Client: A lone histidine sits in a loop of the target, beside a long helix. What is this protein, and what are we starting from?

Consultant: It is the large ribosomal subunit protein bL9 from the Parcubacteria group, possibly just one domain of it. The binder is a helical minibinder of 67 residues. Every structure and binding effect here is inferred by computation, and none is observed.

Client: The target sequence is MKVILMQNVEDVGKKYEVKEVKDGYARNFLIVKKLAKPATKQALKWLDSQKENIEKEVEEELKKFQELASNLDDLEVQITLKVGDEGQLFESVNAQKIVEKLKEMGFDVKKSQIDLQEAIKQTGEFKVKINLEHNLEAEINLSILPEDGGIKEEI

The starting binder is GFSAFISAFFEFARLFRKSPKRAKRVKEKFLKELEELIKNAKNFIEEIYAKVFLKELKELIKKKKKQ

How do they meet?

Consultant: The binder's helix 1 lies against that histidine, His134, and reaches the target's Asp73. Helix 4 follows the target's long helix from Lys51 to Leu62. Each mutant is made from the running best and compared with it.

Client: Take I48V/Y49I. Binder Ile48 rests on target Ile54, Glu55 and Val58, and Tyr49 on Val58. What happens?

Consultant: Predicted binding is weaker, and no reliable pose emerges. Both side chains shrink, so they may cover this hydrophobic stretch less well.

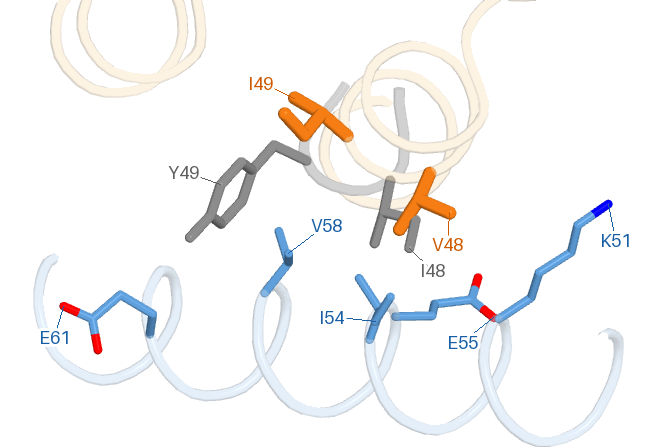
I48V/Y49I near target Ile54, Glu55 and Val58, with old side chains gray, new ones orange and target residues blue. Here and below, any dashes link polar atoms that lie close in one sampled model; the text follows the consensus of the predictions, so the two can differ.

Client: What about S3P/N43W? Binder Ser3 hydrogen-bonds to target His134, while Asn43 grazes target Asn8 and Lys14.

Consultant: The pair weakens predicted binding and leaves the placement uncertain. Proline has no hydroxyl for the histidine, though the bulky tryptophan could also be responsible.

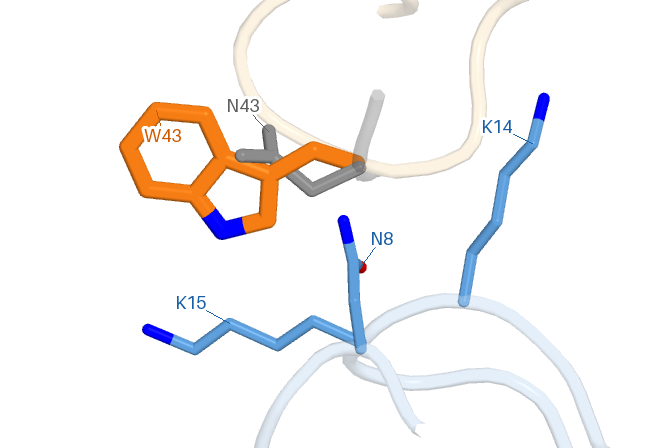
N43W, laid onto the earlier pose, near target Asn8, Lys14 and Lys15.

Client: In F2L/S3D/F10W/R14A, binder Phe2 and Ser3 start against target His134, Phe10 against Ala69 and Leu136, and Arg14 in a salt bridge with Asp73.

Consultant: Binding is predicted to be weaker, with no dependable pose. Alanine cannot form a salt bridge, but the other substitutions may matter as much.

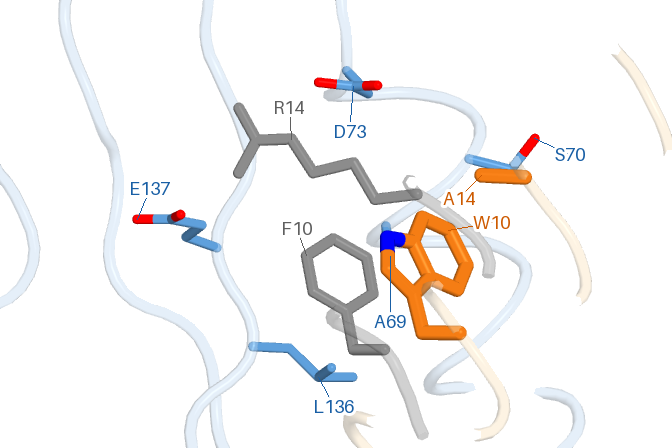
F10W/R14A near target Ala69, Asp73 and Leu136.

Client: And K42N/N43H? Both binder loop residues only brush target Asn8 and Lys14.

Consultant: Predicted binding is about the same, so the running best stays. His43 settles against target Lys14 and Glu17, and Asn42 skims Glu17. Added contact at this polar edge apparently brings little.

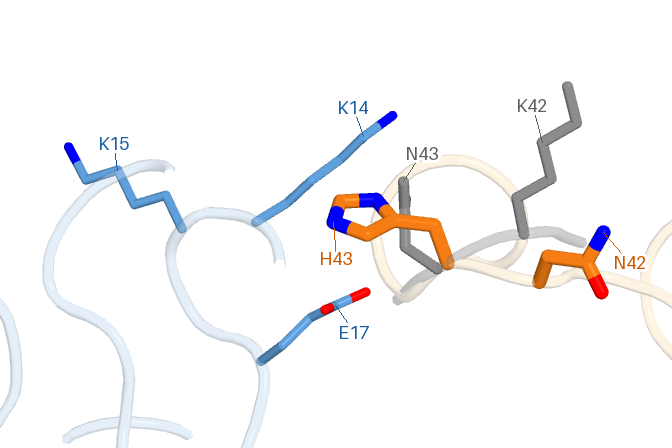
K42N/N43H near target Lys14 and Glu17, with the old binder laid onto the new pose.

Client: F10L/I48A changes the binder's phenylalanine on target Ala69 and Leu136, and its isoleucine on Ile54, Glu55 and Val58.

Consultant: That gives weaker predicted binding and no trustworthy pose. Both helices give up nonpolar surface at once, so either could be the cause.

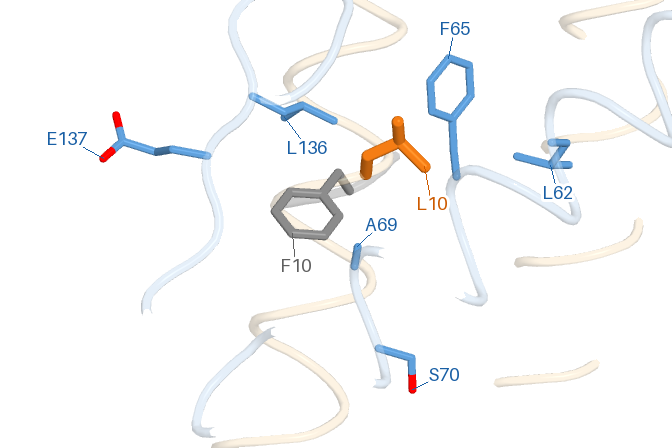
F10L near target Phe65, Ala69 and Leu136.

Client: How about N43D/F44P/K55R/E59R? Binder Asn43 grazes target Asn8 and Lys14, Phe44 lies on Tyr16 and Lys51, and Lys55 pairs with Glu59. The binder's own Glu59 has no steady partner.

Consultant: Predicted binding is far stronger, and this becomes the running best. Asp43 meets target Lys14, and Pro44 sits on Tyr16 and Glu17. Arg55 bridges to target Glu55 and Glu59, and Arg59 to Glu59, although it also nears the positive Lys63. Binder Phe2 and Ile6 gain contacts with the long helix, while Ile48 leaves Val58. Arginines plausibly suit this acidic stretch, and proline often fits the start of a helix, but no substitution can be credited alone.

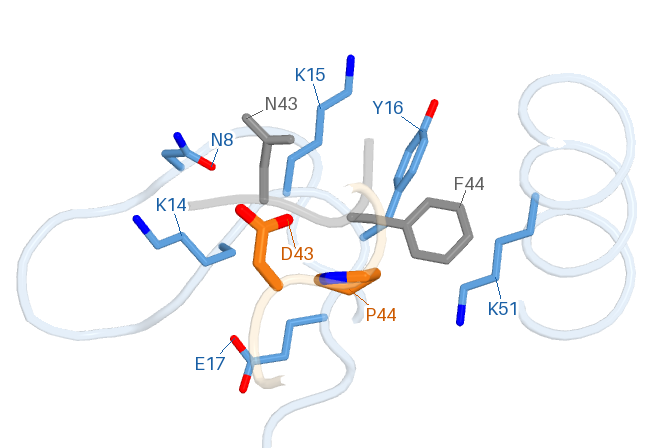
N43D/F44P near target Lys14, Tyr16, Glu17 and Lys51.

Client: Now F9E/R14N/V52I/F53M. Binder Phe9 touches target Leu62 and Gln66, and Arg14 holds Asp73 and the backbone of Glu137. Val52 lies on target Glu55, Val58 and Glu59, and Phe53 on Leu62.

Consultant: The prediction is for much weaker binding, without a settled pose. Placing a charge beside Leu62 and removing the arginine's salt bridge are both plausible costs.

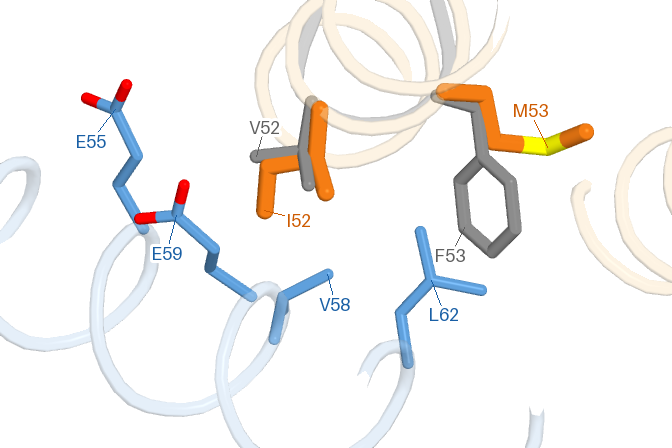
V52I/F53M, laid onto the earlier pose, near target Val58, Glu59 and Leu62.

Client: What does I6S/I48R do? Binder Ile6 nestles against target Leu62, Phe65 and His134, and Ile48 against Lys51, Ile54 and Glu55.

Consultant: It weakens predicted binding. Ser6 hydrogen-bonds to His134 but leaves Leu62 and Phe65, and binder Ser3 loses the histidine. Arg48 bridges to Glu55, yet leaves Ile54 and lies close to the like-charged Lys51. The new polar contacts seem a poor trade for hydrophobic packing.

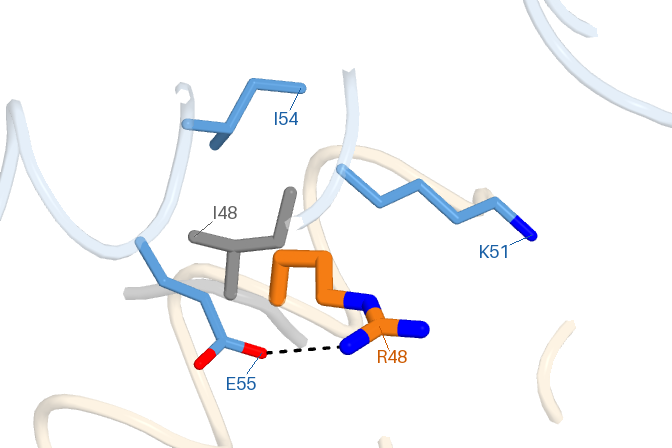
I48R near target Lys51, Ile54 and Glu55.

Client: Consider F2L/P44E. Binder Phe2 covers target Val58 and Glu61, and Pro44 covers Tyr16 and Glu17.

Consultant: Modelled binding comes out weaker. Leu2 keeps only Val58. Glu44 gains a salt bridge to target Lys51 but sits near the negative Glu17, and binder Arg59 loses its bridge. Reduced packing and charge repulsion may outweigh the new pairing.

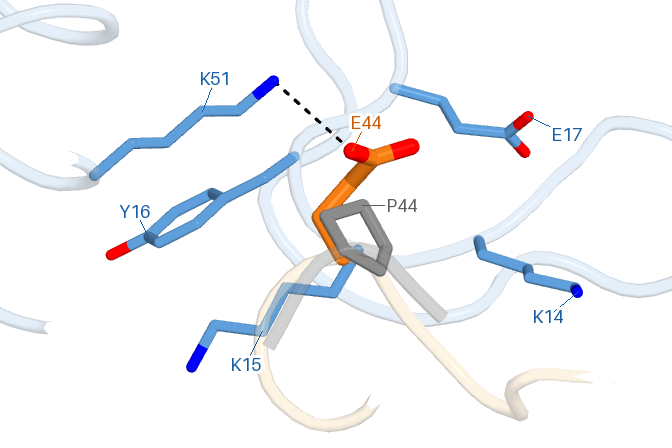
P44E near target Tyr16, Glu17 and Lys51.

Client: Then F10V/E47Q? Binder Phe10 now touches target Phe65, Ala69, Leu136 and Glu137, while Glu47 has no lasting contact.

Consultant: Here predicted binding is stronger, giving a new running best. Val10 keeps Phe65 and Leu136, and Gln47 stays clear of the target. Binder Ile6, Ser7 and Arg17 gain target Glu61, Leu136 and Ser70 respectively, while Lys18 loses its bridge to Asp74 and Phe53 eases off Leu62. Valine may let helix 1 seat better, though removing the negative charge could also help.

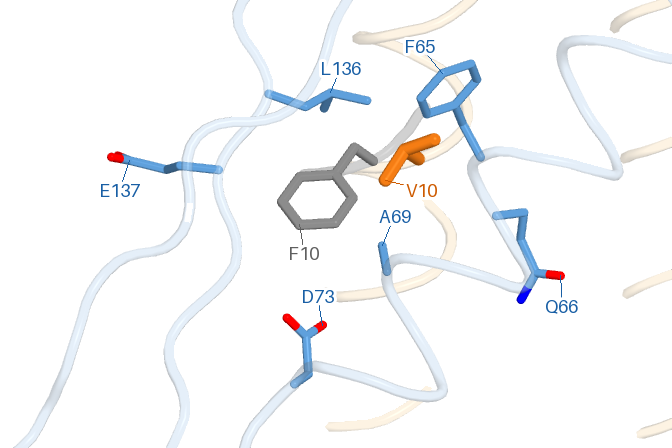
F10V near target Phe65, Ala69 and Leu136.

Client: In F9Y/R17E/K18R/R59Y, binder Phe9 begins on target Leu62 and Gln66, and Arg17 on Ser70 and Asp73. Lys18 grazes target Asp74, and Arg59 pairs with Glu59 near Lys63.

Consultant: Predicted binding hardly moves, and the mutant is not kept. Tyr9 retains both contacts, Glu17 only skims Ser70, and Tyr59 finds no steady partner. Arg18 takes over the bridge to Asp73, which may offset the loss of Arg17.

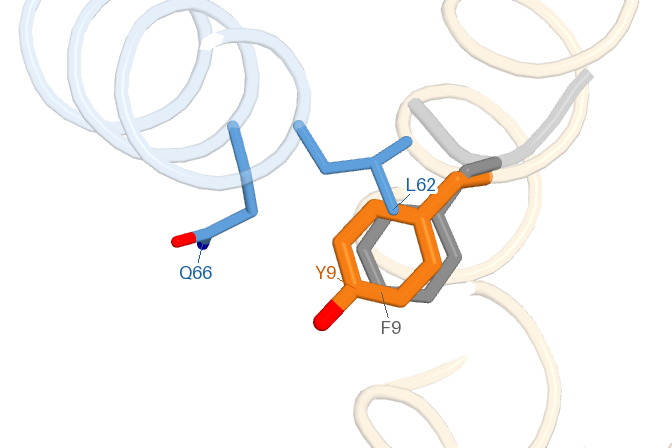
F9Y near target Leu62 and Gln66.

Client: And S3L/I45Q/Y49V/E56F? Binder Ser3 bonds to target His134, Ile45 lies on Lys15 and Tyr16, Tyr49 on Val58, and Glu56 on Glu59 and Leu62.

Consultant: Far weaker binding is predicted, and the pose is unresolved. Losing the serine's hydroxyl or the packing of Ile45 and Tyr49 could each contribute.

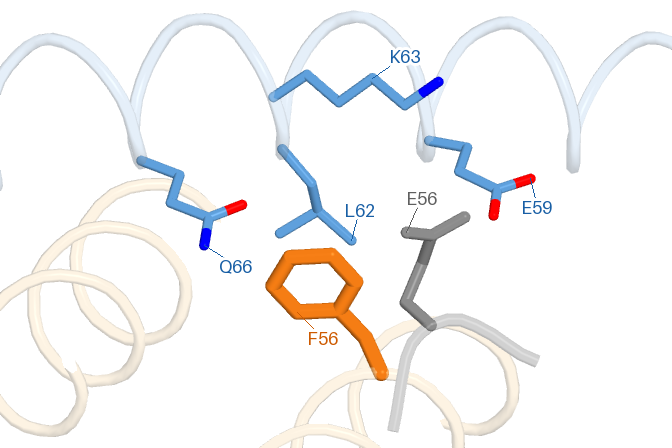
E56F near target Glu59, Leu62 and Lys63.

Client: What of R25E/K64A? Neither binder residue has a steady contact with the target.

Consultant: Predicted binding grows stronger, so this is now the running best. The new residues make no steady contact either, though binder Ala13 picks up target Gln66. The contacts don't really explain the gain.

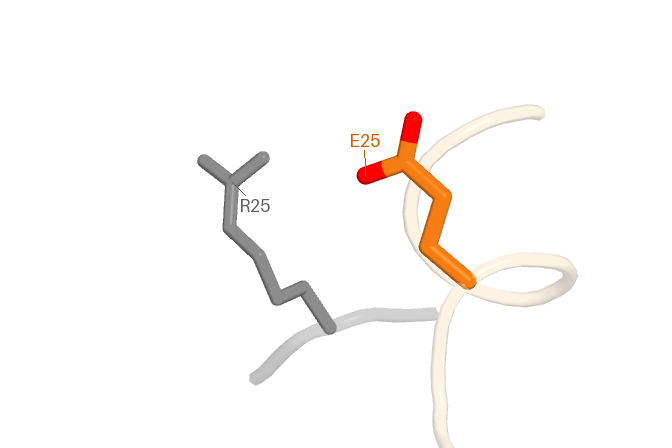
R25E, with the old binder laid onto the new pose and no target residue close enough to draw.

Client: Take F5Y/D43M/I48F/F53W. Binder Phe5 and Phe53 just reach target Leu62, Asp43 meets Lys14, and Ile48 rests on Lys51, Ile54 and Glu55.

Consultant: This makes predicted binding much weaker, with no reliable placement. Every side chain grows, so crowding is possible, and the negative charge beside Lys14 is gone too.

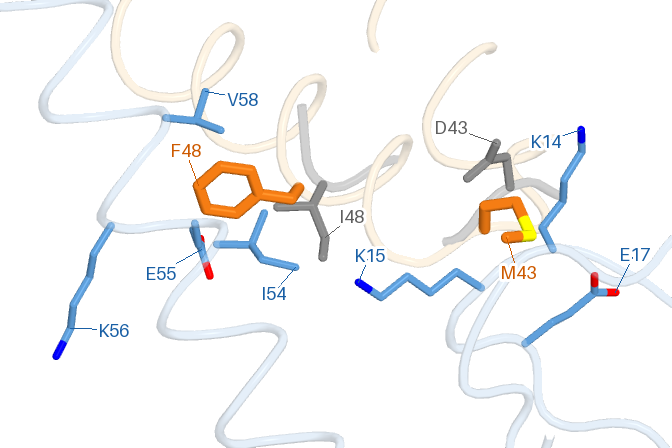
D43M/I48F, laid onto the earlier pose, near target Lys14, Ile54 and Glu55.

Client: How does R14H/K42N fare? Binder Arg14 holds target Asp73 and the backbone of Glu137, and Lys42 brushes Glu17.

Consultant: Predicted binding is far weaker. His14 only grazes Asp73, and Asn42 skims target Lys14 and Glu17. Binder Arg17 loses Asp73 as well, Ala13 loses Gln66 and Tyr49 loses Ile54, although Lys18 regains Asp74. K42N appeared earlier in a neutral mutant, so suspicion falls on histidine, which is shorter than arginine and mostly uncharged.

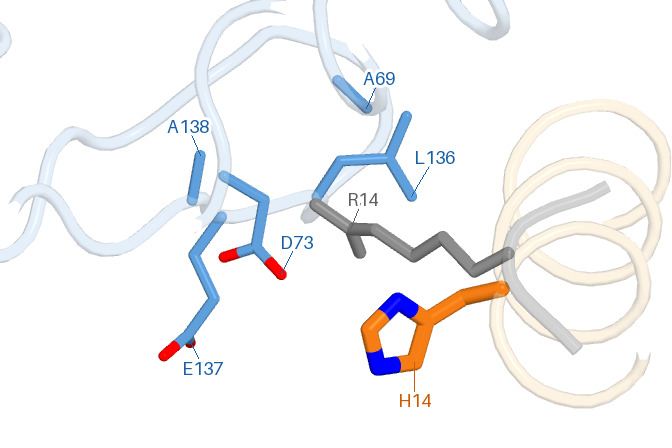
R14H near target Asp73 and Glu137.

Client: What about F9Y/E56L? Binder Phe9 is on target Leu62 and Gln66, and Glu56 touches Leu62 near the like-charged Glu59.

Consultant: There is little change in predicted binding, and the running best stands. Tyr9 keeps its contacts, and Leu56 lies on target Glu59, Leu62 and Lys63. Binder Val10 gains Gln66 while Tyr49 loses Ile54, so the effects may cancel.

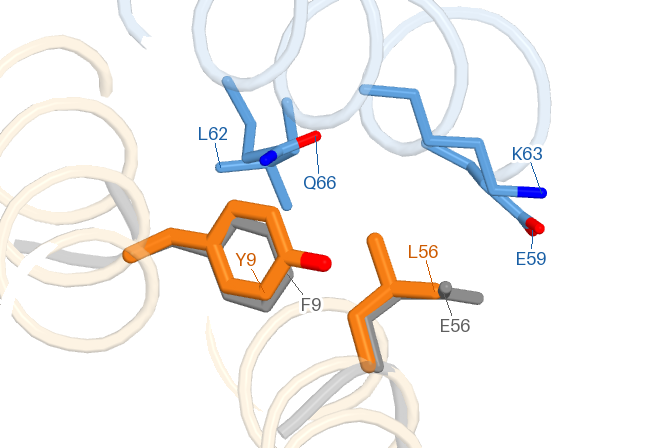
F9Y/E56L near target Glu59, Leu62 and Gln66.

Client: And I48L/E56R? Binder Ile48 contacts target Lys51, Ile54 and Glu55, and Glu56 still sits by Glu59 and Leu62.

Consultant: Predicted binding stays about level, so neither substitution is kept. Leu48 makes the same contacts as isoleucine. Arg56 bridges to target Glu59 and hydrogen-bonds to Gln66, perhaps adding little because binder Arg55 already pairs with that glutamate.

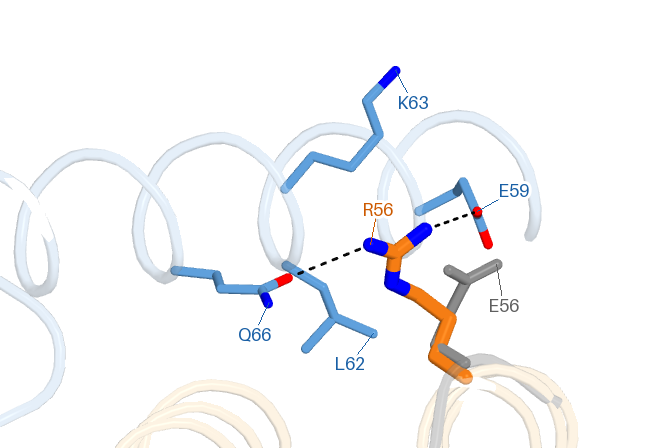
E56R near target Glu59, Leu62 and Gln66.

Client: Which design comes out best overall?

Consultant: The one carrying F10V/R25E/N43D/F44P/E47Q/K55R/E59R/K64A. Its predicted binding is far stronger than the start's, and its modelled interface is confident.

Its sequence is GFSAFISAFVEFARLFRKSPKRAKEVKEKFLKELEELIKNAKDPIEQIYAKVFLRELKRLIKKAKKQ

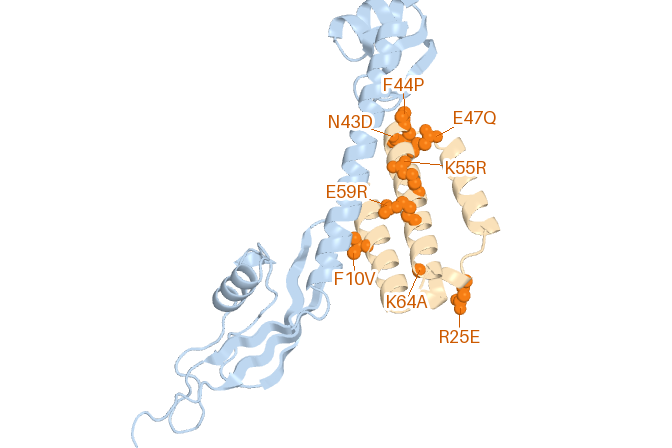
The final complex, with the target pale blue, the binder pale orange and side chains that differ from the start as orange spheres.

Client: So what does this target want from a binder?

Consultant: The predictions favor two helices with nonpolar centres and charged partners at the edges, though grouped substitutions make each preference an inference. On helix 1, they favor Phe2, Ile6, an aromatic ring at position 9 and Val10 over the target's Val58, Leu62, Phe65 and Leu136. Binder Ser3 supplies a hydroxyl to target His134. Arg14 needs its length and charge to reach target Asp73, backed by an arginine at position 17 or 18.

At the start of helix 4, they favor Asp43, Pro44 and Ile45 against the target's Lys14 to Glu17. Further along come isoleucine or leucine at position 48, Tyr49 and Val52 over target Ile54 and Val58, then Arg55 facing target Glu55 and Glu59. Binder positions 56 and 59 look more tolerant.

The predictions argue against replacing binder Arg14 or Ser3, shrinking Tyr49, putting a much smaller or bulkier residue at position 48, and trading hydrophobic packing for polar contacts.